# Substitutions in a minibinder for hypoxanthine phosphoribosyltransferase

Target, bacterial hypoxanthine phosphoribosyltransferase: MTDMASSAPPPAGEVLIPKAAIRARIGELGEKITADLSDADGAPLLIGVLKGSTIFMADLARSIPLHLEFDFMSISTYAQTGPQSGVVRILKDLDLDIAGRDVLMVEDIVDTGLTLTYLLRSLGSRRPRSIRTVTLLDKSARRIVPVPVEYVGFEIPDVFVVGYGLDFQGRYRNVGDILAINDVPRLASDPALLVPDLFGLSRNP

Starting binder: MAYDDYSKKELIEHMLRLVRIILRNMKEYGYLDPDAEEVIHEFAAFFGLDAEEMFDAAENNDPDDIQQAMLEIVIRHFKKNR

Backbone model:
């Protein structure tokens, strides 16, 4: 029930993690990953899971002063395959052979652990020398299946988030902050709800 | 298949976590929203359960009955796959 004494509804979203905090944390993650991978045999391979990890991976890679190689994967989601699929499958697989490589999986968020578990099993069968995971966000309250994550940017509560690569229906990925959405049903009924406030011409210097 | 590497006890434990997510979502919104629907589909796909059956268990039962409905699906799954 909204506040009927006020002429304005409450905000649908608010900054959970500001861009300055994200930048600082990525620097810290980069230092730790650099130290851990400095003895790698050959160039470590970063694997981004499309599309949500793209911004994080770009910023993280630039904080790691090692020679890195990049590759990307995409897997099916419910919206792409529909309920009749019943099977998780790879839509875009890697271009590179990972046998014998030191691999770093790059995720925007880990919540249920189901997708990451699937990916780790699939990639593990290709016999990399090592495989580790970095995630910007860990929503451990949503965990269904335990999964190892060696590097975590931020632990977050069980709230819906957009920004910094994370989307709602393809929107808001390029917001610089991570926003917690306070009213998911309202956003679901009006997916572009936040666009005027976040991307108005006079508001983005 | 990745879902073949679990026991009945493990799947029930994971199912209980799914139910907890669903019940929290329904308490907050009063219905099963698209975010919770996606989690149900992800769970069903990962473990090889019937996604439509899992949806029906969440959508067509009072909150107090959802856990039992999903438990019946899980139990049938193990009967068929033994």
């Amino acid at each position: 029930m909204t506040d009927m004494a006020s002429s304005a509804p409450p905000p649908a979203g608010e900054v959970l993690i500001p861009k300055a905090a994200i930048r600082a944390r990525i620097g810290e993650l980069g230092e730790k990953i650099t130290a851990d991978l400095s003895d790698a045999d050959g160039a470590p391979l970063l694997i981004g899971v499309l599309k949500g990890s793209t911004i994080f991976m770009a910023d993280l890679a630039r904080s790691i002063p090692l020679h890195l190689e990049f590759d990307f994967m995409s897997i099916s989601t419910y919206a792409q395959t529909g309920p009749q699929s019943g099977v998780v499958r790879i839509l875009k697989d890697l271009d590179l052979d990972i046998a014998g490589r030191d691999v770093l999986m790059v995720e925007d968020i880990v919540d249920t652990g189901l997708t990451l578990t699937y990916l780790l099993r699939s990639l593990g069968s290709r016999r990399p020398r090592s495989i580790r995971t970095v995630t910007l966000l860990d929503k451990s309250a949503r965990r269904i299946v335990p999964v190892p994550v060696e590097y975590v940017g931020f632990e977050i509560p069980d709230v819906f988030v957009v920004g910094y690569g994370l989307d709602f229906q393809g929107r808001y990925r390029n917001v610089g902050d991570i926003l917690a959405i306070n009213d998911v049903p309202r956003l679901a009924s009006d997916p572009a709800l936040l666009v005027p406030d976040l991307f108005g011409l006079s508001r983005n210097p | 298949m990745a879902y073949d590497d679990y026991s009945k006890k493990e799947l029930i434990e994971h199912m209980l976590r799914l139910v907890r997510i669903i019940l929290r979502n329904m308490k907050e919104y009063g219905y099963l929203d698209p975010d919770a629907e996606e989690v149900i589909h992800e769970f069903a796909a990962f473990f090889g359960l019937d996604a439509e059956e899992m949806f029906d268990a969440a959508e067509n039962n009072d909150p107090d009955d959802i856990q039992q409905a999903m438990l019946e699906i899980v139990i049938r799954h193990f009967k068929k796959n033994r």

Every structure here is modelled, and every verdict on binding is a prediction drawn from the modelled interface, not a measurement.

## Ala2→Trp

Problem: Ala2 sits in the loop before the binder's first helix. How does Ala2→Trp compare with the reference, which is for now the starting design?

Solution: The substitution is predicted to be neutral, and the reference stays unchanged. Ala2 has no steady contact with the target, while Trp2 lies against target Tyr118 and Arg121. The added aromatic contact brings no predicted gain, and the contacts do not say why.

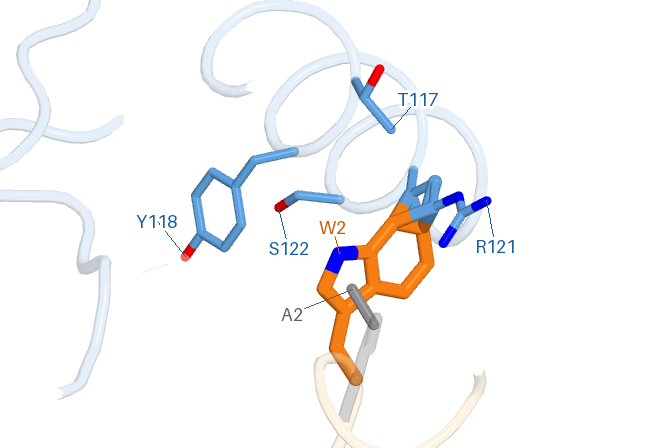
Ala2→Trp near target Tyr118 and Arg121, with the old side chain in gray, the new one in orange and target residues in blue. Here and below, any dashes link polar atoms that lie close in one sampled model; the description keeps to bonds found in a majority of the models.

## Asp4→Leu

Problem: Asp4 lies in the same N-terminal loop. What does Asp4→Leu do to the predicted complex?

Solution: It ranks far better and becomes the new reference. Asp4 makes no steady contact, whereas Leu4 packs against target Leu114, Thr117 and Tyr118. Nearby, binder Tyr3 now packs on Val88 and Tyr118 and hydrogen-bonds to the backbone of Val88. A likely reason is that an oily side chain suits this largely nonpolar patch better than a charged one.

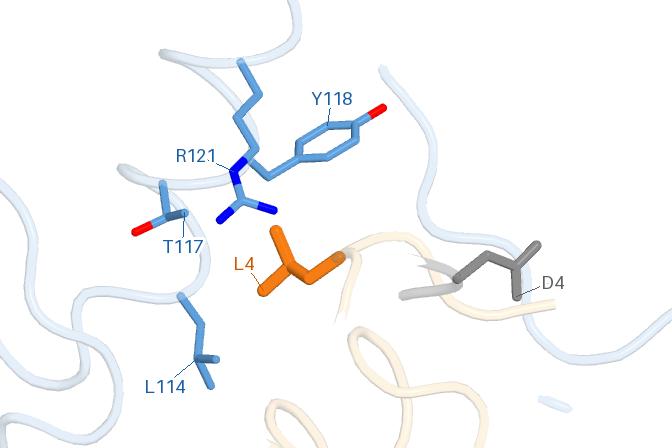
Asp4→Leu, with the old binder laid onto the new pose, near target Leu114, Thr117 and Tyr118.

## Val39→Asn

Problem: Val39 is in helix 2, at the interface. Does exchanging its oily side chain for a polar one, Val39→Asn, help or hurt?

Solution: This design outperforms the reference in silico and replaces it. Val39 only packs on target Thr112. Asn39 keeps that contact and adds hydrogen bonds to Asp111 and Arg142. Close by, the salt bridge to Arg142 passes from binder Asp35 to binder Asp33. Presumably a polar amide is better suited than valine to charged neighbours.

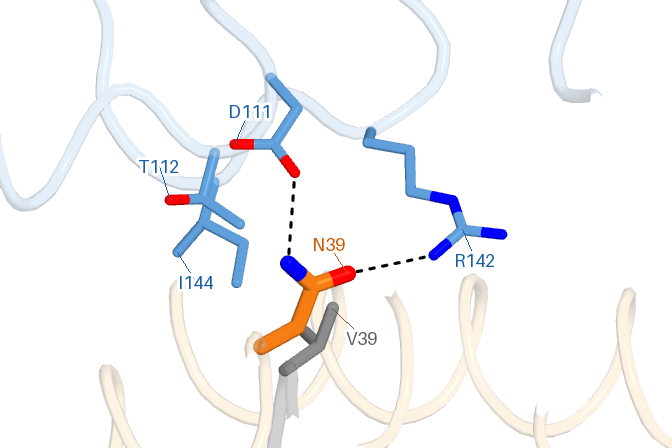
Val39→Asn beside target Asp111, Thr112 and Arg142.

## Asp33→Trp with Glu52→Gln

Problem: Asp33 is in the loop between helices 1 and 2, and Glu52 is in helix 3. How does a design carrying both Asp33→Trp and Glu52→Gln rank?

Solution: The pair is predicted to be neutral, so neither substitution is kept. Asp33 forms a salt bridge with target Arg142 and packs on Val184. Trp33 gives up that salt bridge and packs on Val159, Phe160 and Val184, while binder Asp35 picks up a salt bridge to Arg142. Glu52 has only a marginal contact with Gly82, which Gln52 loses. Gains and losses may roughly cancel.

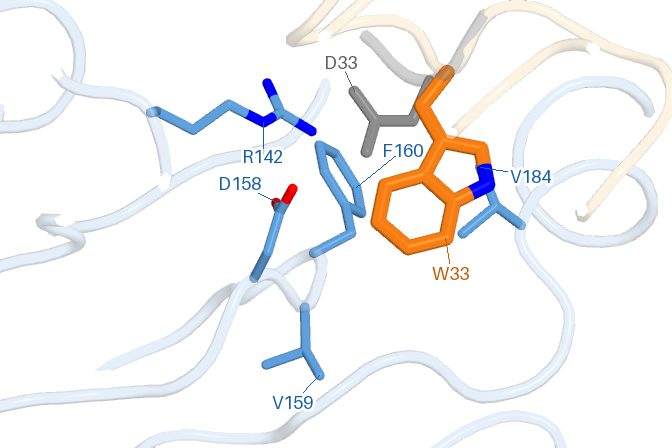
Asp33→Trp near target Arg142, Phe160 and Val184.

## His14→Leu with Tyr31→Met

Problem: His14 is in helix 1 and Tyr31 is in the loop that follows. What is the joint effect of His14→Leu and Tyr31→Met?

Solution: Together they are predicted to stabilize the complex, and both enter the reference. His14 packs on target Ile144 and Val145 and hydrogen-bonds to the backbone of Ile144; Leu14 keeps the packing and loses the bond. Tyr31 packs on Val184 and Pro185 with a hydrogen bond to the backbone of Val184; Met31 drops that bond but also reaches Ala188. Oily side chains plausibly suit these nonpolar neighbours, though the design cannot show which substitution matters.

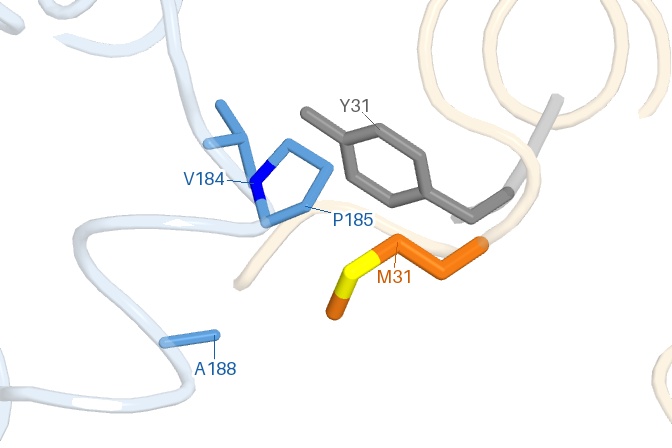
Tyr31→Met near target Val184, Pro185 and Ala188.

## Asp35→Glu

Problem: Asp35 lies early in helix 2. Does a longer side chain with the same charge, Asp35→Glu, change the ranking?

Solution: No clear change is predicted, and Asp35 stays. Asp35 makes a salt bridge with target Lys139 and packs on Phe160, but sits near the like charge of Asp111. Glu35 keeps all three features and packs more widely, on Asp111, Lys139 and Arg142 as well. Since the charge is the same, the favorable and unfavorable pairings probably both persist.

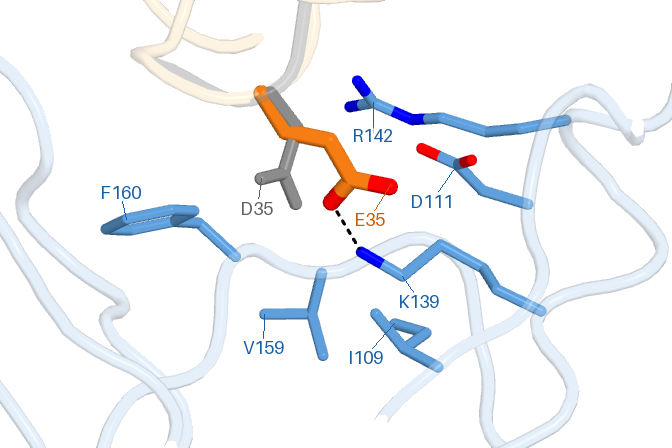
Asp35→Glu near target Asp111, Lys139, Arg142 and Phe160.

## Met15→Ala

Problem: Met15 is in helix 1. What follows from trimming it, Met15→Ala?

Solution: The design ranks level with the reference in silico, and Met15 is retained. Neither side chain has a steady contact with the target. Some contacts shift elsewhere: binder Asp5 gains a salt bridge with target Arg121, while Leu4 loses its packing on Tyr118 and Arg121. A position away from the target would be expected to matter little to direct contact.

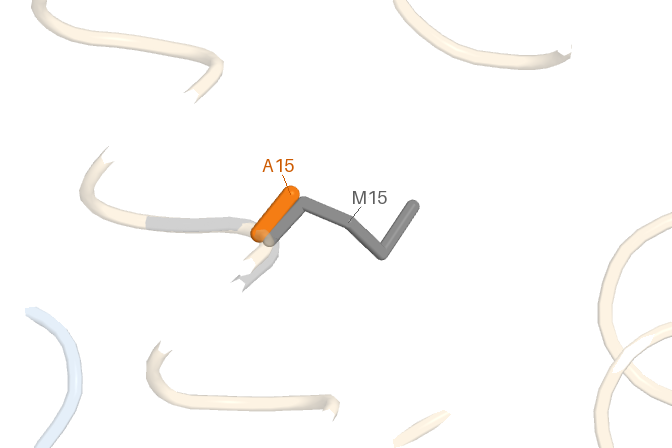
Met15→Ala, with no target residue close enough to be drawn.

## Glu38→His with Phe46→Leu

Problem: Both positions are in helix 2. How does the design with Glu38→His and Phe46→Leu fare?

Solution: It ranks worse, so the reference keeps Glu38 and Phe46. Phe46 packs on target Thr77, Val88, Leu114, Thr115 and Tyr118; Leu46 keeps all of these except Thr77. Glu38 has no steady contact, and His38 only grazes Thr77 and Tyr78. The smaller, non-aromatic leucine may fill its site less well, but the predicted loss cannot be assigned to either substitution alone.

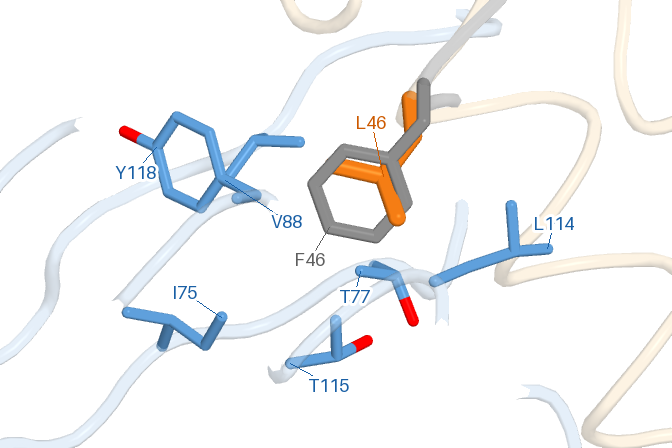
Phe46→Leu near target Thr77, Val88, Leu114, Thr115 and Tyr118.

## Met1→Ala

Problem: Met1 begins the N-terminal loop. Is its side chain needed, or does Met1→Ala serve equally well?

Solution: The two are predicted to be equivalent, and Met1 remains. Met1 makes only slight contact with target Gln84, and Ala1 makes none that is steady. So little contact is lost that a neutral result is unsurprising.

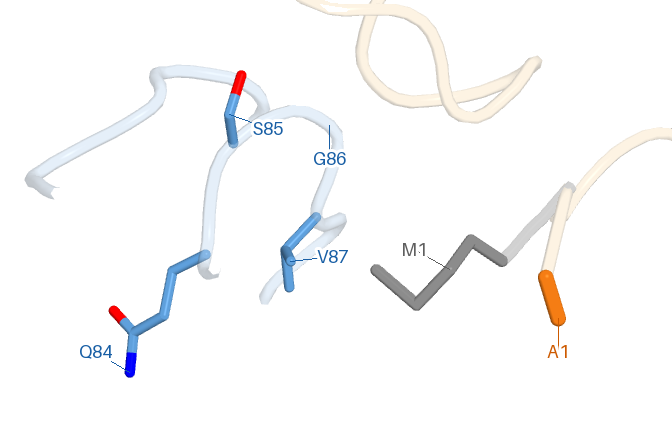
Met1→Ala near target Gln84, Ser85, Gly86 and Val87.

## Asp35→Ser

Problem: Position 35 in helix 2 comes up again. What if its charge is removed altogether, Asp35→Ser?

Solution: This too is predicted to be neutral, and Asp35 stays in the reference. Ser35 loses the salt bridge with target Lys139 but also the nearness to like-charged Asp111. It still packs on Phe160 and gains a hydrogen bond to Arg142. Losing one favorable and one unfavorable charge pairing may balance out.

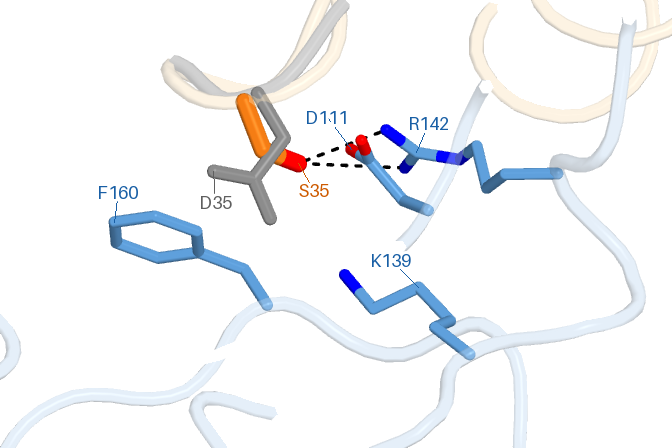
Asp35→Ser near target Asp111, Lys139, Arg142 and Phe160.

## Lys8→Glu

Problem: Lys8 is at the start of helix 1. Does reversing its charge, Lys8→Glu, affect the prediction?

Solution: It ranks about the same, and Lys8 is kept. Neither residue has a steady contact with the target, which fits the absence of a clear effect.

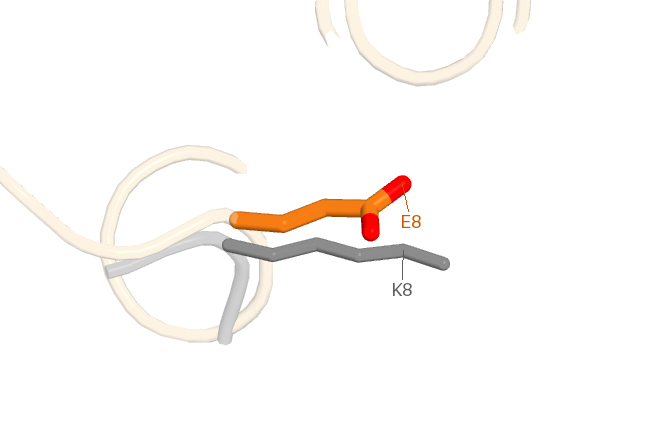
Lys8→Glu, with no target residue close enough to be drawn.

## Leu14→Phe

Problem: Leu14 entered helix 1 in an earlier design. Would a larger aromatic side chain, Leu14→Phe, do better or worse there?

Solution: Neither: the substitution is predicted to be neutral, and Leu14 remains. Both side chains pack on target Ile144 and Val145. Their shared oily character probably matters more here than aromaticity.

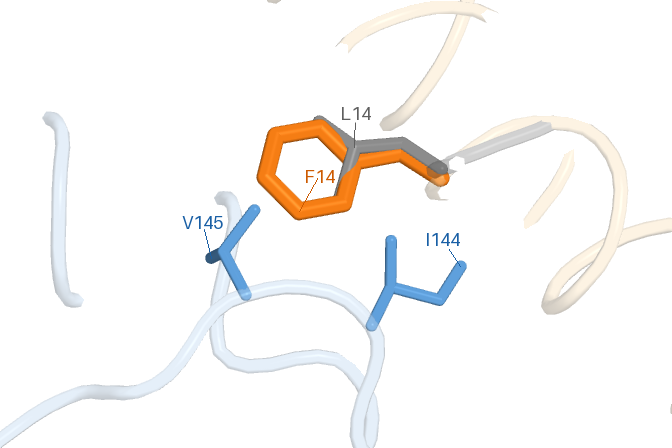
Leu14→Phe near target Ile144 and Val145.

## Ala36→Val with His41→Glu

Problem: Both residues lie in helix 2. What happens when Ala36→Val and His41→Glu are made together?

Solution: The pair is predicted to destabilize the complex, and neither is carried forward. His41 packs on target Tyr78, whereas Glu41 only skims Thr77 and Tyr78. Residue 36 touches Arg142 lightly in either form. Binder Leu4 also loses its packing on Tyr118. Glutamate may be a poorer partner than histidine for an aromatic ring, but the two effects are not separated.

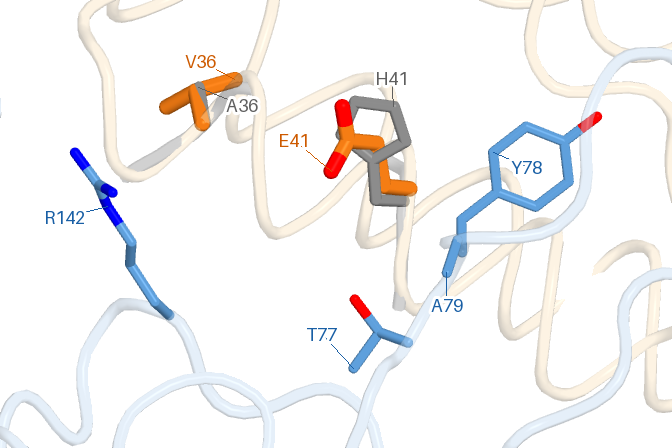
His41→Glu and Ala36→Val near target Thr77, Tyr78 and Arg142.

## Asp50→Gln

Problem: Asp50 sits in the loop between helices 2 and 3. How does removing its charge, Asp50→Gln, affect the ranking?

Solution: The design ranks far worse, and Asp50 stays. Asp50 has only faint contact with target Pro83 and Ser85. With Gln50 the model no longer settles on a trustworthy placement, so its contacts cannot be compared. The known contacts do not explain so large a predicted loss.

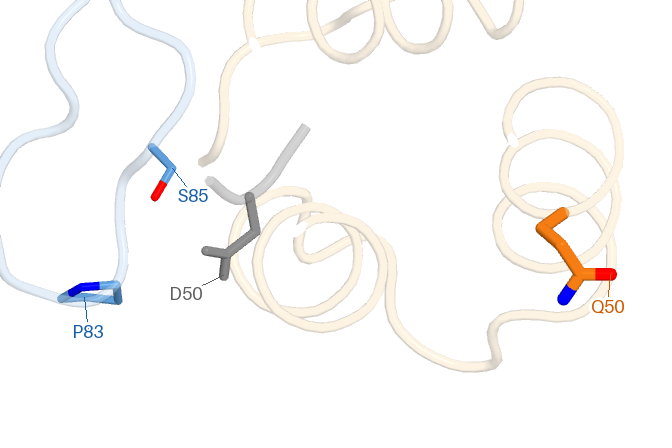
Asp50→Gln, with the variant laid onto the earlier design's pose, near target Pro83 and Ser85.

## Leu18→Arg

Problem: Leu18 is in helix 1, at the interface. What does a long, positively charged side chain do there, as in Leu18→Arg?

Solution: It is predicted to be strongly deleterious, and Leu18 is retained. Leu18 packs on target Ile144. Arg18 still does, and adds packing on Arg143 and a hydrogen bond to that residue's backbone, yet binder Leu4 loses Tyr118 and Leu14 loses Val145. Placing a positive charge beside target Arg143 is a plausible cost.

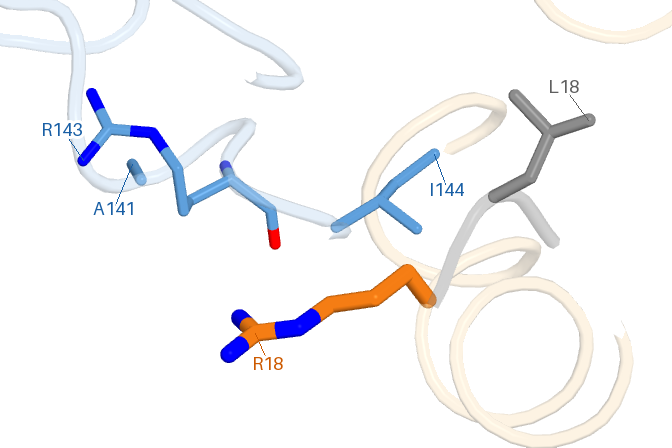
Leu18→Arg near target Arg143 and Ile144.

## Arg24→Val

Problem: Arg24 is further along helix 1. Does the complex depend on its charge, or can Arg24→Val replace it?

Solution: The replacement is predicted to be neutral, and the reference keeps Arg24. Arg24 packs on target Asp158 and forms a salt bridge with it; Val24 has only a trace of contact there. The salt bridge therefore seems dispensable in the model, perhaps because it adds little overall.

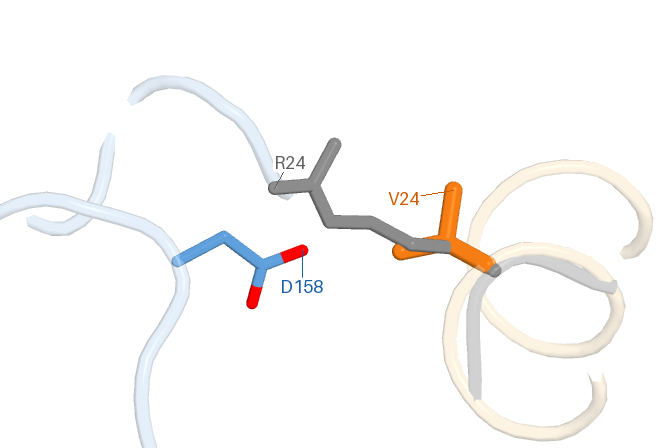
Arg24→Val near target Asp158.

## The overall best design

The best design is the last reference, the starting binder with Asp4→Leu, Val39→Asn, His14→Leu and Tyr31→Met. It ranks far better than the start in silico.

Final binder: MAYLDYSKKELIELMLRLVRIILRNMKEYGMLDPDAEENIHEFAAFFGLDAEEMFDAAENNDPDDIQQAMLEIVIRHFKKNR

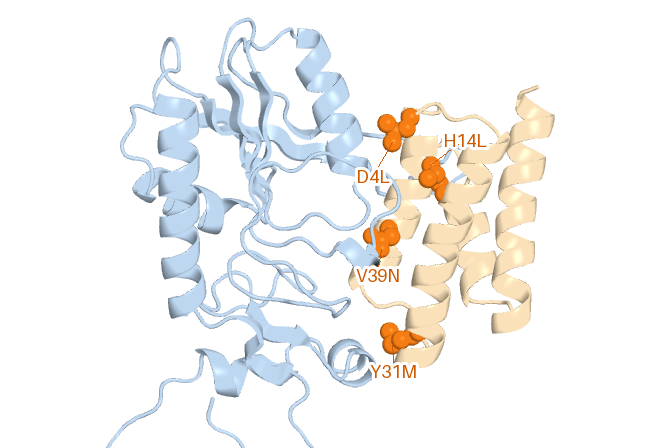
The whole final complex, with the target in pale blue, the binder in pale orange and the side chains that differ from the start as orange spheres.

## What does this target want from a binder?

The predictions favor oily side chains facing two nonpolar areas. Around target Ile144 and Val145, binder position 14 accepts leucine or phenylalanine, and position 18 favors leucine over arginine. Around target Leu114 and Tyr118, leucine at position 4 is strongly favored over aspartate, and phenylalanine at position 46 looks preferable to leucine, though that comparison also includes a change at 38. Methionine at position 31 suits Val184, Pro185 and Ala188, but its benefit is not separated from that of Leu14.

Beside target Asp111 and Arg142, position 39 favors a polar asparagine over valine. Next to Tyr78, histidine at position 41 appears better than glutamate, with the doubt that Ala36 changes too.

Not every charge pairing earns its place. Substitutions at 24 and 35 are predicted to be neutral even when a salt bridge is lost, as is the one at 33, tested alongside a change at 52. Positions 1, 2, 8 and 15 also tolerate the substitutions tried.

The predictions advise against arginine at 18 and glutamine at 50. The second warning stands without an explanation from the contacts, a reminder that a residue with little visible contact can still matter to the model.